User: How does this starting design, a 66-residue minibinder, sit on its target, a DUF2487 family protein from Halalkalibacterium halodurans?

Target: MKWNTNDVDVYLQEQEYIDTAVLSLLPVSFAEDKKSRLEQFEFAYTLSNEVEKQFKGRIVQFPSFTYHVSEEQEQAVERLQVWLDDLNTLGMKHIFLITSDSNWKGYEKTCEENVELVWVPSVPLAHLDGQVKHKIIQDQLNQLIPIMTKKWQNR

Starting design: QESLSEKIKKTIAKIEEFIEDLIEDIKGEEDDEEKEFDQEKLDFLEFNKDYFEKLLKEVEEEEKKQ

In silico complex, binder last:
């Protein structure tokens, strides 16, 4: 499900079964790297939408966490921690962070045990035929599924 | 301007760096469940290394036609 007014009543009724949050980490730049950052943004965002579709009965997709690329990583982590604390209070047993920005990879070693950062290498999706774009996203989704289901099997 | 093939080569190098880091993490991990989870992440990275290497080959062939 998504974090919106259409779905939230289902969440409130099914909280004990809906135990997993998905949150994308999305870079914003207006500098020379604007195009490559858009490619990272769009790939991670699109993939996170497909993850929600795959696991509607267990996952809530929350609003994306956006950051300006000039923000220092430590500051971005501090802002993100406020969201993670609220998700933990909401009862989320698992939190998946999806990003194509490789600068987040080091956070994987410092985040809480119930938080999993997954770096996904981006492919430029602009100018691709819709069927090719869908295939690329589905290939990545199929490889993410084992990561998520394995975490749900492990305590 | 950086070409598409140059972007893909950089991405492959990042995947290789993360594969190496994860292999070291697996060696140091004592918990069998965490090792199994890390193996799934390694399989994901190795899949993407192969995926991007194939993409690079196709892109380099297209750039030769230019």
């Amino acid at each position: 499900m998504k974090w919106n007014t259409n779905d939230v009543d289902v969440y409130l009724q099914e909280q004990e079964y809906i135990d997993t949050a998905v949150l994308s980490l999305l870079p914003v730049s207006f500098a020379e790297d604007k195009k490559s950052r858009l490619e990272q943004f769009e790939f991670a965002y699109t993939l996170s939408n497909e993850v929600e579709k795959q696991f509607k009965g267990r996952i809530v997709q929350f609003p994306s966490f956006t950051y300006h690329v000039s923000e220092e990583q430590e500051q971005a982590v501090e802002r993100l921690q406020v969201w993670l604390d609220d998700l933990n209070t909401l009862g989320m047993k698992h939190i998946f962070l999806i990003t194509s920005d490789s600068n987040w990879k080091g956070y994987e070693k410092t985040c809480e045990e119930n938080v999993e950062l997954v770096w996904v290498p981006s492919v430029p999706l602009a100018h691709l035929d819709g069927q090719v774009k869908h295939k690329i996203i589905q290939d990545q989704l199929n490889q993410l599924i084992p990561i998520m289901t394995k975490k749900w099997q492990n305590r | 301007q950086e070409s598409l093939s140059e972007k893909i080569k950089k991405t492959i190098a990042k995947i290789e760096e993360f594969i190496e880091d994860l292999i070291e993490d697996i060696k140091g991990e004592e918990d069998d469940e965490e090792k199994e989870f890390d193996q799934e992440k390694l399989d994901f990275l190795e899949f993407n290394k192969d995926y991007f290497e194939k993409l690079l080959k196709e892109v380099e062939e297209e750039e030769k036609k230019q």

Reply: All structures and binding effects here are computed, not measured. Residues numbered above 100 are the target's, and the rest are the binder's unless I say otherwise.

The binder uses two helices. From the first, Lys14, Ile15 and Phe18 gather around Trp119. From the second, Phe37 and Phe44 lie against Ile147, Lys41 pairs with Glu108, Asn48 hydrogen-bonds to Gln140, and Phe52 rests by Pro121 and Val123. This design is our initial reference.

User: True or false: the F18H/E40A/F52Y mutant binds less tightly than the reference.

Reply: True, it is predicted to bind less tightly. His18 and Tyr52 gain hydrogen bonds to Ser102 and the Pro121 backbone, but Ala40 no longer reaches Ile147. The new bonds may not repay the lost nonpolar contact.

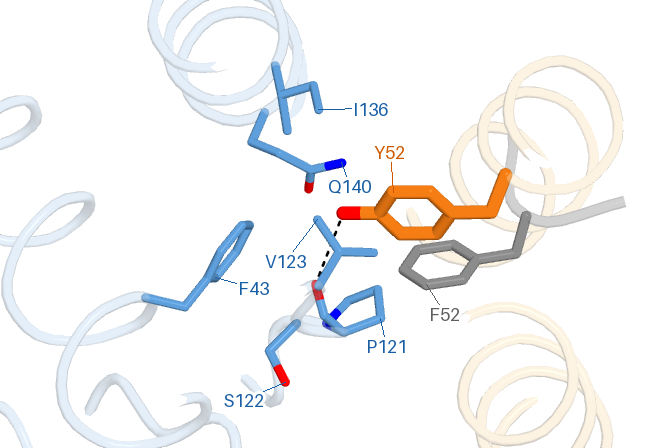
F52Y near the target's Pro121, Ser122 and Val123, with the old side chain gray, the new one orange and target residues blue. In every panel, a dashed line is a polar contact in that particular model; the text goes by what most predictions agree on, which may be fewer bonds.

User: Is E36Q/K41R/N48L an upgrade?

Reply: No, a large predicted downgrade. Gln36 lacks the charge to bridge to Lys150, Arg41 keeps Glu108 but leaves Ile147, and Leu48 cannot hydrogen-bond to Gln140. Any of these losses could contribute.

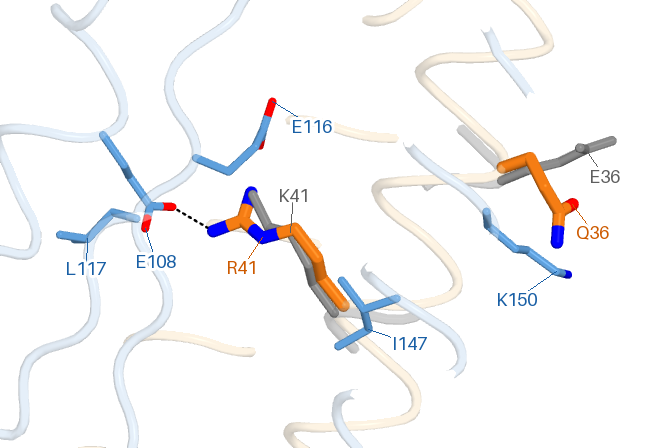
K41R and E36Q with the target's Glu108, Ile147 and Lys150.

User: Does E33Q/F37M/F44E improve binding?

Reply: No, predicted binding gets worse, and the binder shifts. Gln33 and Met37 make no lasting contact. Glu44 keeps only Ile147 from the patch Phe44 covered, probably because a charge suits the greasy Val120 and Leu144 poorly.

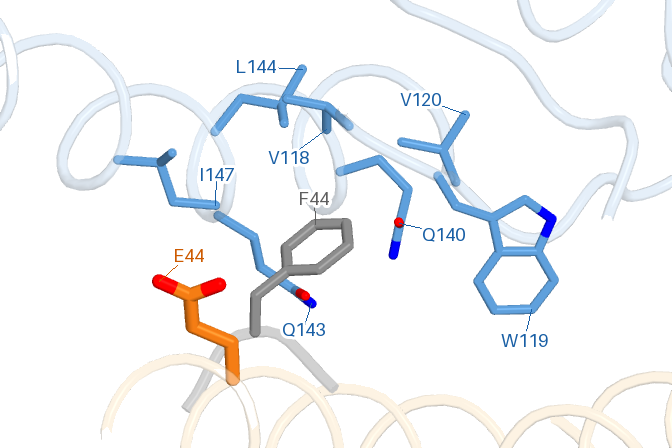
F44E among the target's Val120, Gln143, Leu144 and Ile147.

User: True or false: K14L/I15L/D25L binds less tightly than the reference.

Reply: False; predicted binding is roughly equal, and the reference stays. Leu14 touches Ser102 and Trp119 as lysine did, Leu15 keeps Trp119 but loses Pro121, and position 25 had little contact to give up.

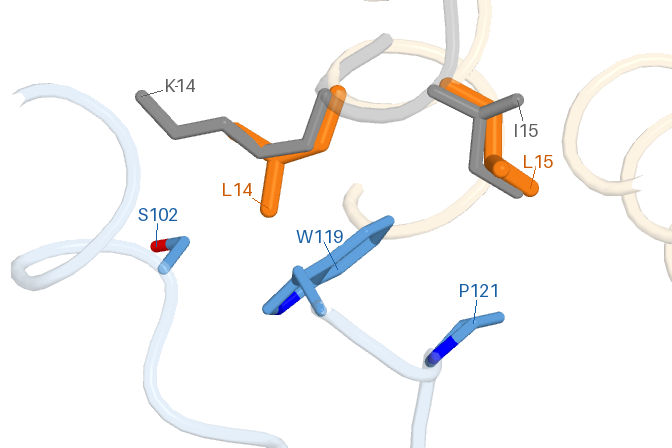
K14L and I15L beside the target's Ser102, Trp119 and Pro121.

User: Is E33H/F47Y/N48Y an upgrade?

Reply: No, the model makes it a steep downgrade. His33 adds a hydrogen bond to Asn154, Tyr47 stays against Gln143, and Tyr48 still bonds to Gln140 while reaching Val120. These contacts don't explain the drop.

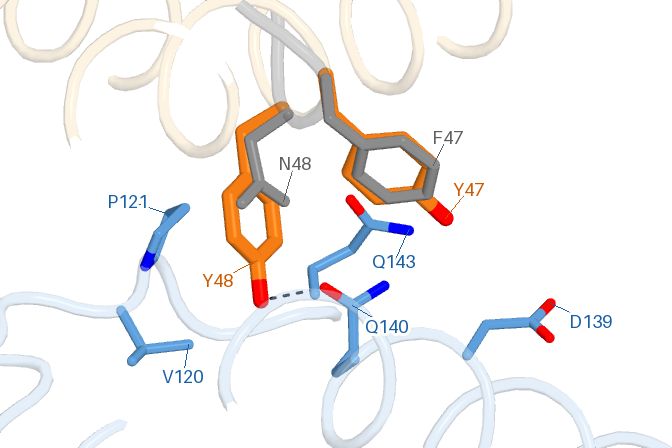
N48Y and F47Y near the target's Val120, Gln140 and Gln143.

User: Does L4F/K14H/F18L improve binding?

Reply: No, it is predicted to bind far worse. Phe4 settles against Pro124 and His14 keeps lysine's partners, but Leu18 loses Ser102, and Leu45 comes off Trp119. Leucine may cover this surface less well than a flat ring.

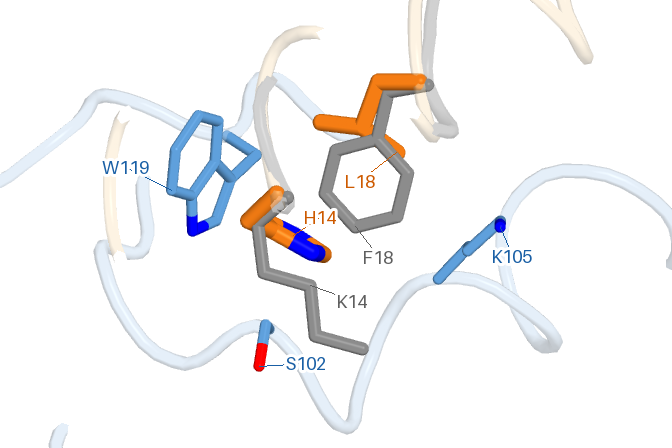
F18L and K14H with the target's Ser102, Lys105 and Trp119.

User: True or false: K14E/E33K/F44L binds less tightly than the reference.

Reply: False; it is predicted to bind more tightly and becomes the reference. Glu14 gains a hydrogen bond to Ser102, Lys33 keeps the backbone bond to Asn154, and Asp21 now pairs with Lys105. Leu44 holds Gln143 and Ile147 while giving up Val120 and Leu144. No mutation can be credited alone.

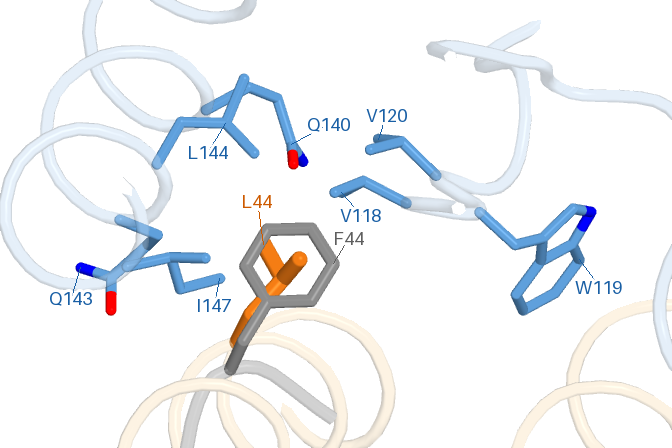
F44L among the target's Val120, Gln143, Leu144 and Ile147.

User: Is I15T/E34Q/N48S an upgrade?

Reply: No, a major downgrade in the prediction. Ser48 preserves asparagine's contacts, and position 34 stays marginal. Thr15 loses Pro121, but so did Leu15 in a neutral mutant, so putting a polar group beside Trp119 is a likelier cost.

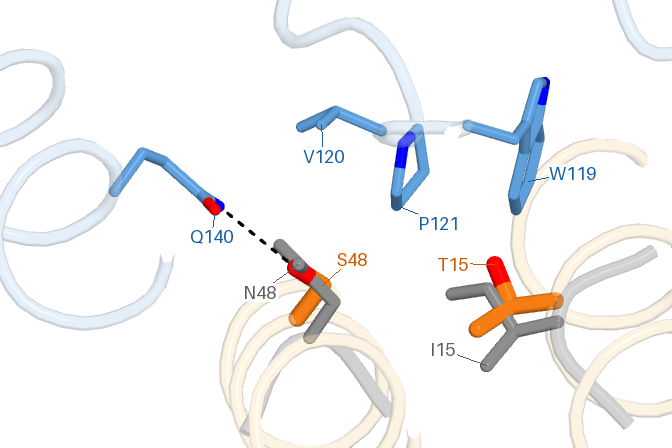
N48S and I15T near the target's Trp119, Pro121 and Gln140.

User: Does L44F/F47I/F52M improve binding?

Reply: No, modelled binding is much worse. Phe44 regains Val120 and Leu144, but Ile47 loses Asp139, which Phe47 touches in this reference, and Met52 loses Pro121. Those two rings may provide coverage that aliphatic chains cannot.

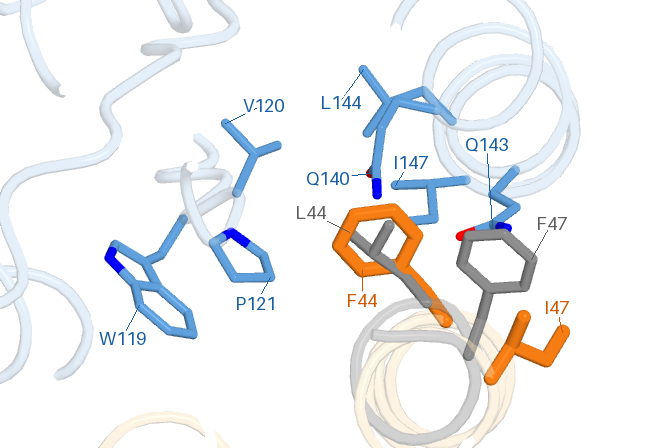
L44F and F47I with the target's Val120, Gln143, Leu144 and Ile147.

User: True or false: T11W/F18M/F37N binds less tightly than the reference.

Reply: True, by a wide predicted margin, and the model cannot place the binder reliably, so new contacts can't be read. The mutant removes the rings that lay on Trp119 and Ile147 and adds bulk near Pro121, any of which might unseat it.

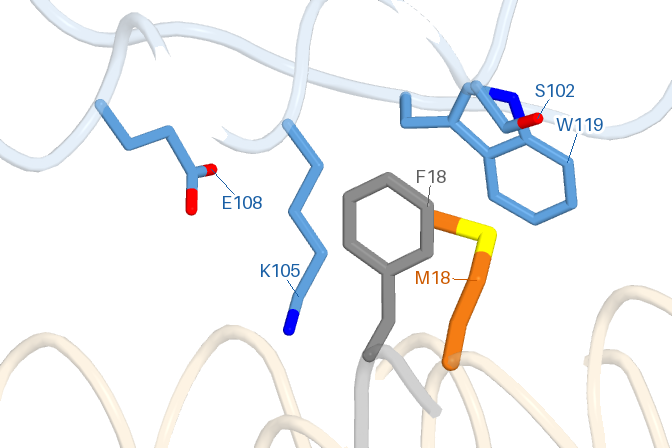
F18M with the target's Ser102, Lys105 and Trp119.

User: Is E36V/E40K/L44M an upgrade?

Reply: No, more of a predicted sidegrade, so it isn't kept. Val36 gives up the salt bridge to Lys150 and Lys40 leaves Ile147, while flexible Met44 extends to Val120 and Leu144. Gains and losses may cancel.

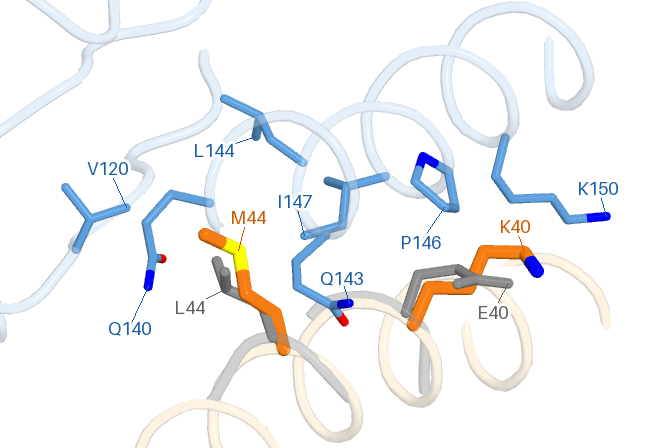
L44M and E40K near the target's Val120, Leu144, Ile147 and Lys150.

User: Does L4F/F18Y/K41R improve binding?

Reply: No, the prediction is far worse. Phe4 reaches Pro124 and Leu128, and Tyr18 trades Ser102 for a hydrogen bond to Glu108. Arg41 keeps the reference's salt bridge to Glu116 but again leaves Ile147, and Lys33 loses Asn154. The larger side chains may disturb the fit.

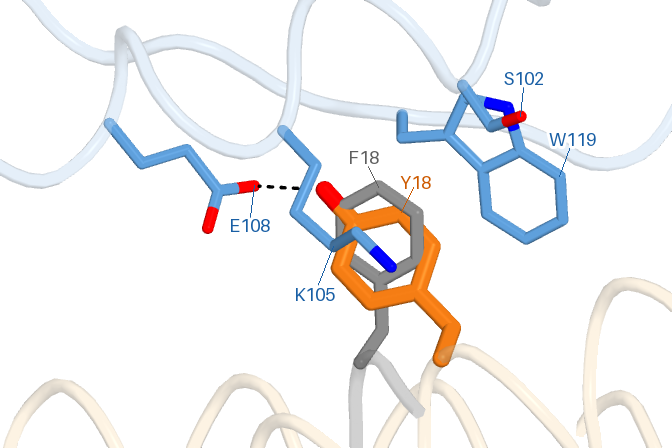
F18Y beside the target's Ser102, Lys105, Glu108 and Trp119.

User: True or false: F18L/K41R/D43L binds less tightly than the reference.

Reply: True, much less tightly in the model. Leu43 has no stable partner, Leu18 again loses Ser102, and Arg41 bridges both Glu108 and Glu116 but misses Ile147. That suggests charge alone is not enough at position 41, though Leu18 could equally be responsible.

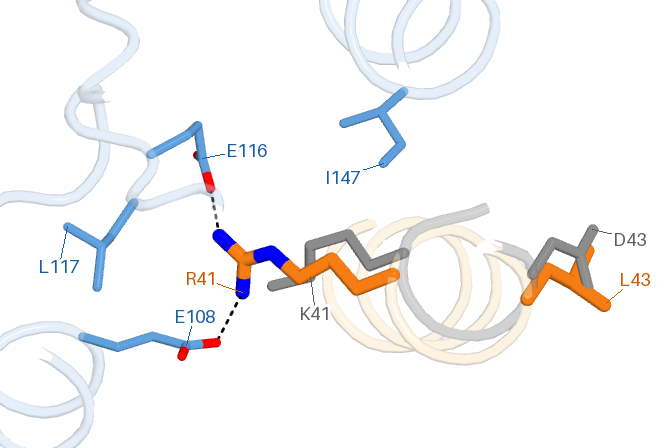
K41R and D43L near the target's Glu108, Glu116 and Ile147.

User: Is I15V/E34L/L44W an upgrade?

Reply: No, a large computed downgrade. Val15 keeps isoleucine's partners, and Leu34 stays clear of the target. Trp44 spreads from Val120 to Gln140, while Lys33 loses Asn154. Perhaps the big ring props the helix away.

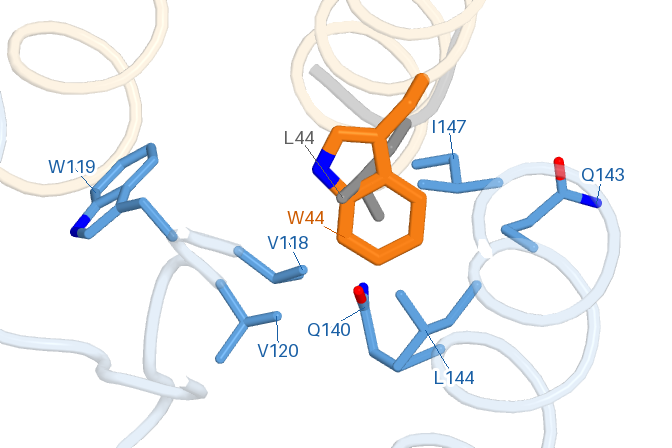
L44W among the target's Val120, Gln140, Leu144 and Ile147.

User: Does L22E/E34R/F37V improve binding?

Reply: Yes, predicted binding improves, and this mutant becomes the reference. Positions 22 and 34 had little or no contact; now Glu22 pairs with Lys105 and Arg34 with Glu116, despite like charges nearby at Glu108 and Lys151. Val37 keeps Lys150 and Lys151 but releases Glu116 and Ile147, and Lys41 gains a hydrogen bond to the Leu117 backbone. The smaller valine may make room for these polar links.

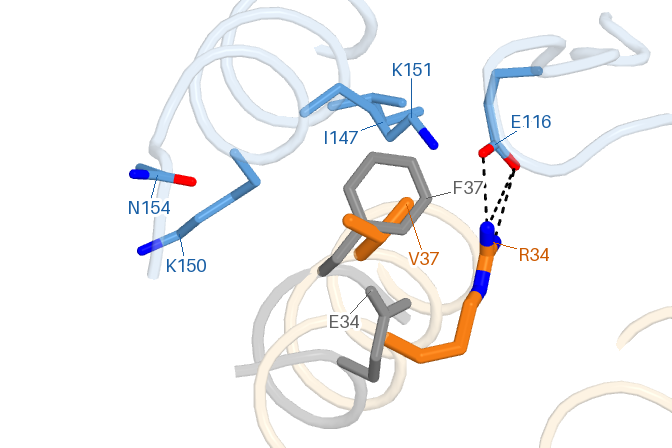
F37V and E34R with the target's Glu116, Ile147, Lys150 and Lys151.

User: True or false: I15F/K41Q/L55F binds less tightly than the reference.

Reply: True, with a large predicted loss. Phe55 finds Leu128, Val132 and Ile136, but Phe15 leaves Trp119. Gln41 retains Ile147 and the Leu117 bond, yet cannot form lysine's salt bridges to Glu108 and Glu116. The new peripheral contact apparently cannot offset these central losses.

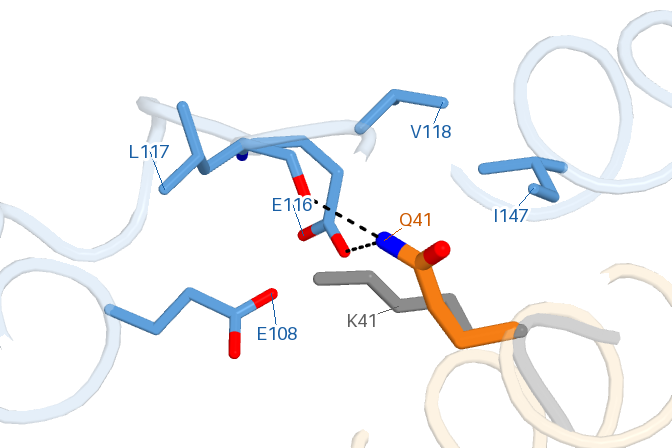
K41Q near the target's Glu108, Glu116, Leu117 and Ile147.

User: Is K33L/R34K/F47L an upgrade?

Reply: No, it is predicted to be a sharp downgrade. Leu33 still touches Asn154, but Lys34 pairs with Glu113 instead of Glu116. Leu47 loses Asp139, as Ile47 did, and Leu44 slips off Leu144. Either the rerouted charge or the missing ring could matter.

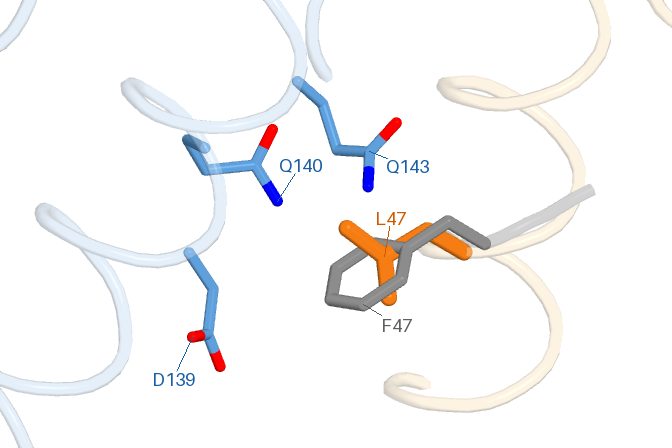
F47L beside the target's Asp139, Gln140 and Gln143.

User: Does R34A/E40D/Y51A improve binding?

Reply: No, it makes predicted binding worse. Asp40 gains a salt bridge to Lys150, and Ala51 gives up only glancing contacts. However, Ala34 cannot pair with Glu116, and the Glu22–Lys105 and Asp25–Lys109 bridges also go, which may outweigh the gain.

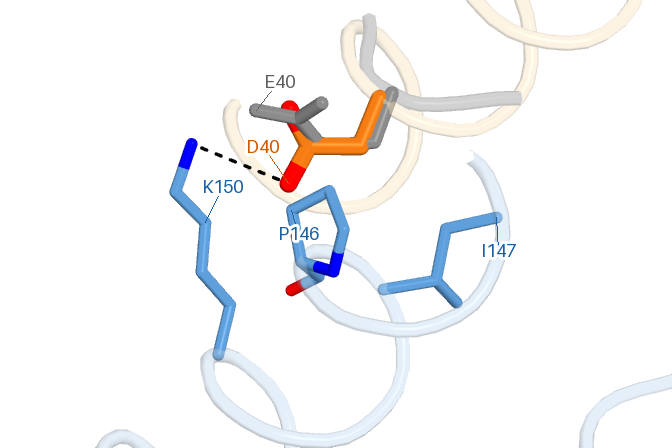
E40D with the target's Pro146, Ile147 and Lys150.

User: Which design comes out best overall?

Reply: The one carrying K14E/E33K/F44L and L22E/E34R/F37V. It is predicted to bind far better than the start, with a confidently modelled interface.

Final design: QESLSEKIKKTIAEIEEFIEDEIEDIKGEEDDKRKEVDQEKLDLLEFNKDYFEKLLKEVEEEEKKQ

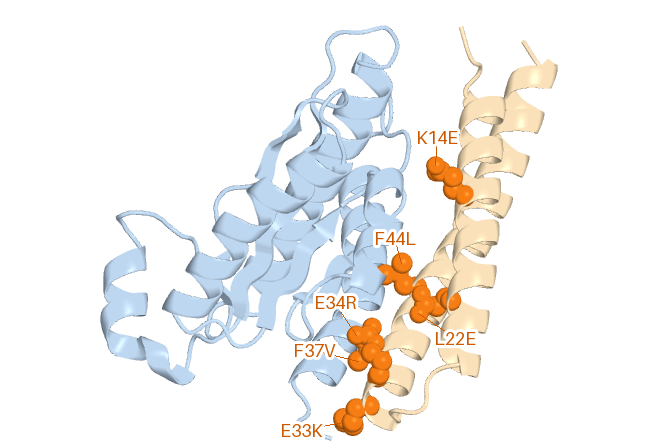
The whole final complex, with the target pale blue, the binder pale orange and side chains that differ from the start as orange spheres.

User: So what does this target want from a binder?

Reply: The predictions favor a nonpolar center ringed by matched charges, though mutations always came in groups, so each preference is an inference. Around Trp119 and Pro121, they favor Phe18, Leu45, Phe52 and isoleucine, or perhaps leucine, at 15. Against Gln143, Leu144 and Ile147, they favor a medium-sized hydrophobic residue at 44, leucine or possibly methionine, with Phe47 alongside and Asn48 bonding to Gln140. Valine suffices at 37 in the company of Glu22 and Arg34.

Among the charges, they favor Lys41, which reaches Glu108, Glu116 and Ile147 together, Arg34 facing Glu116, and acidic residues at 22 and 25 facing Lys105 and Lys109.

They argue against glutamate or tryptophan at 44, a polar or aromatic residue at 15, and replacing Phe18, Lys41, Phe47, Asn48 or Phe52, since every mutant that altered one of those fared worse, even when it added contacts.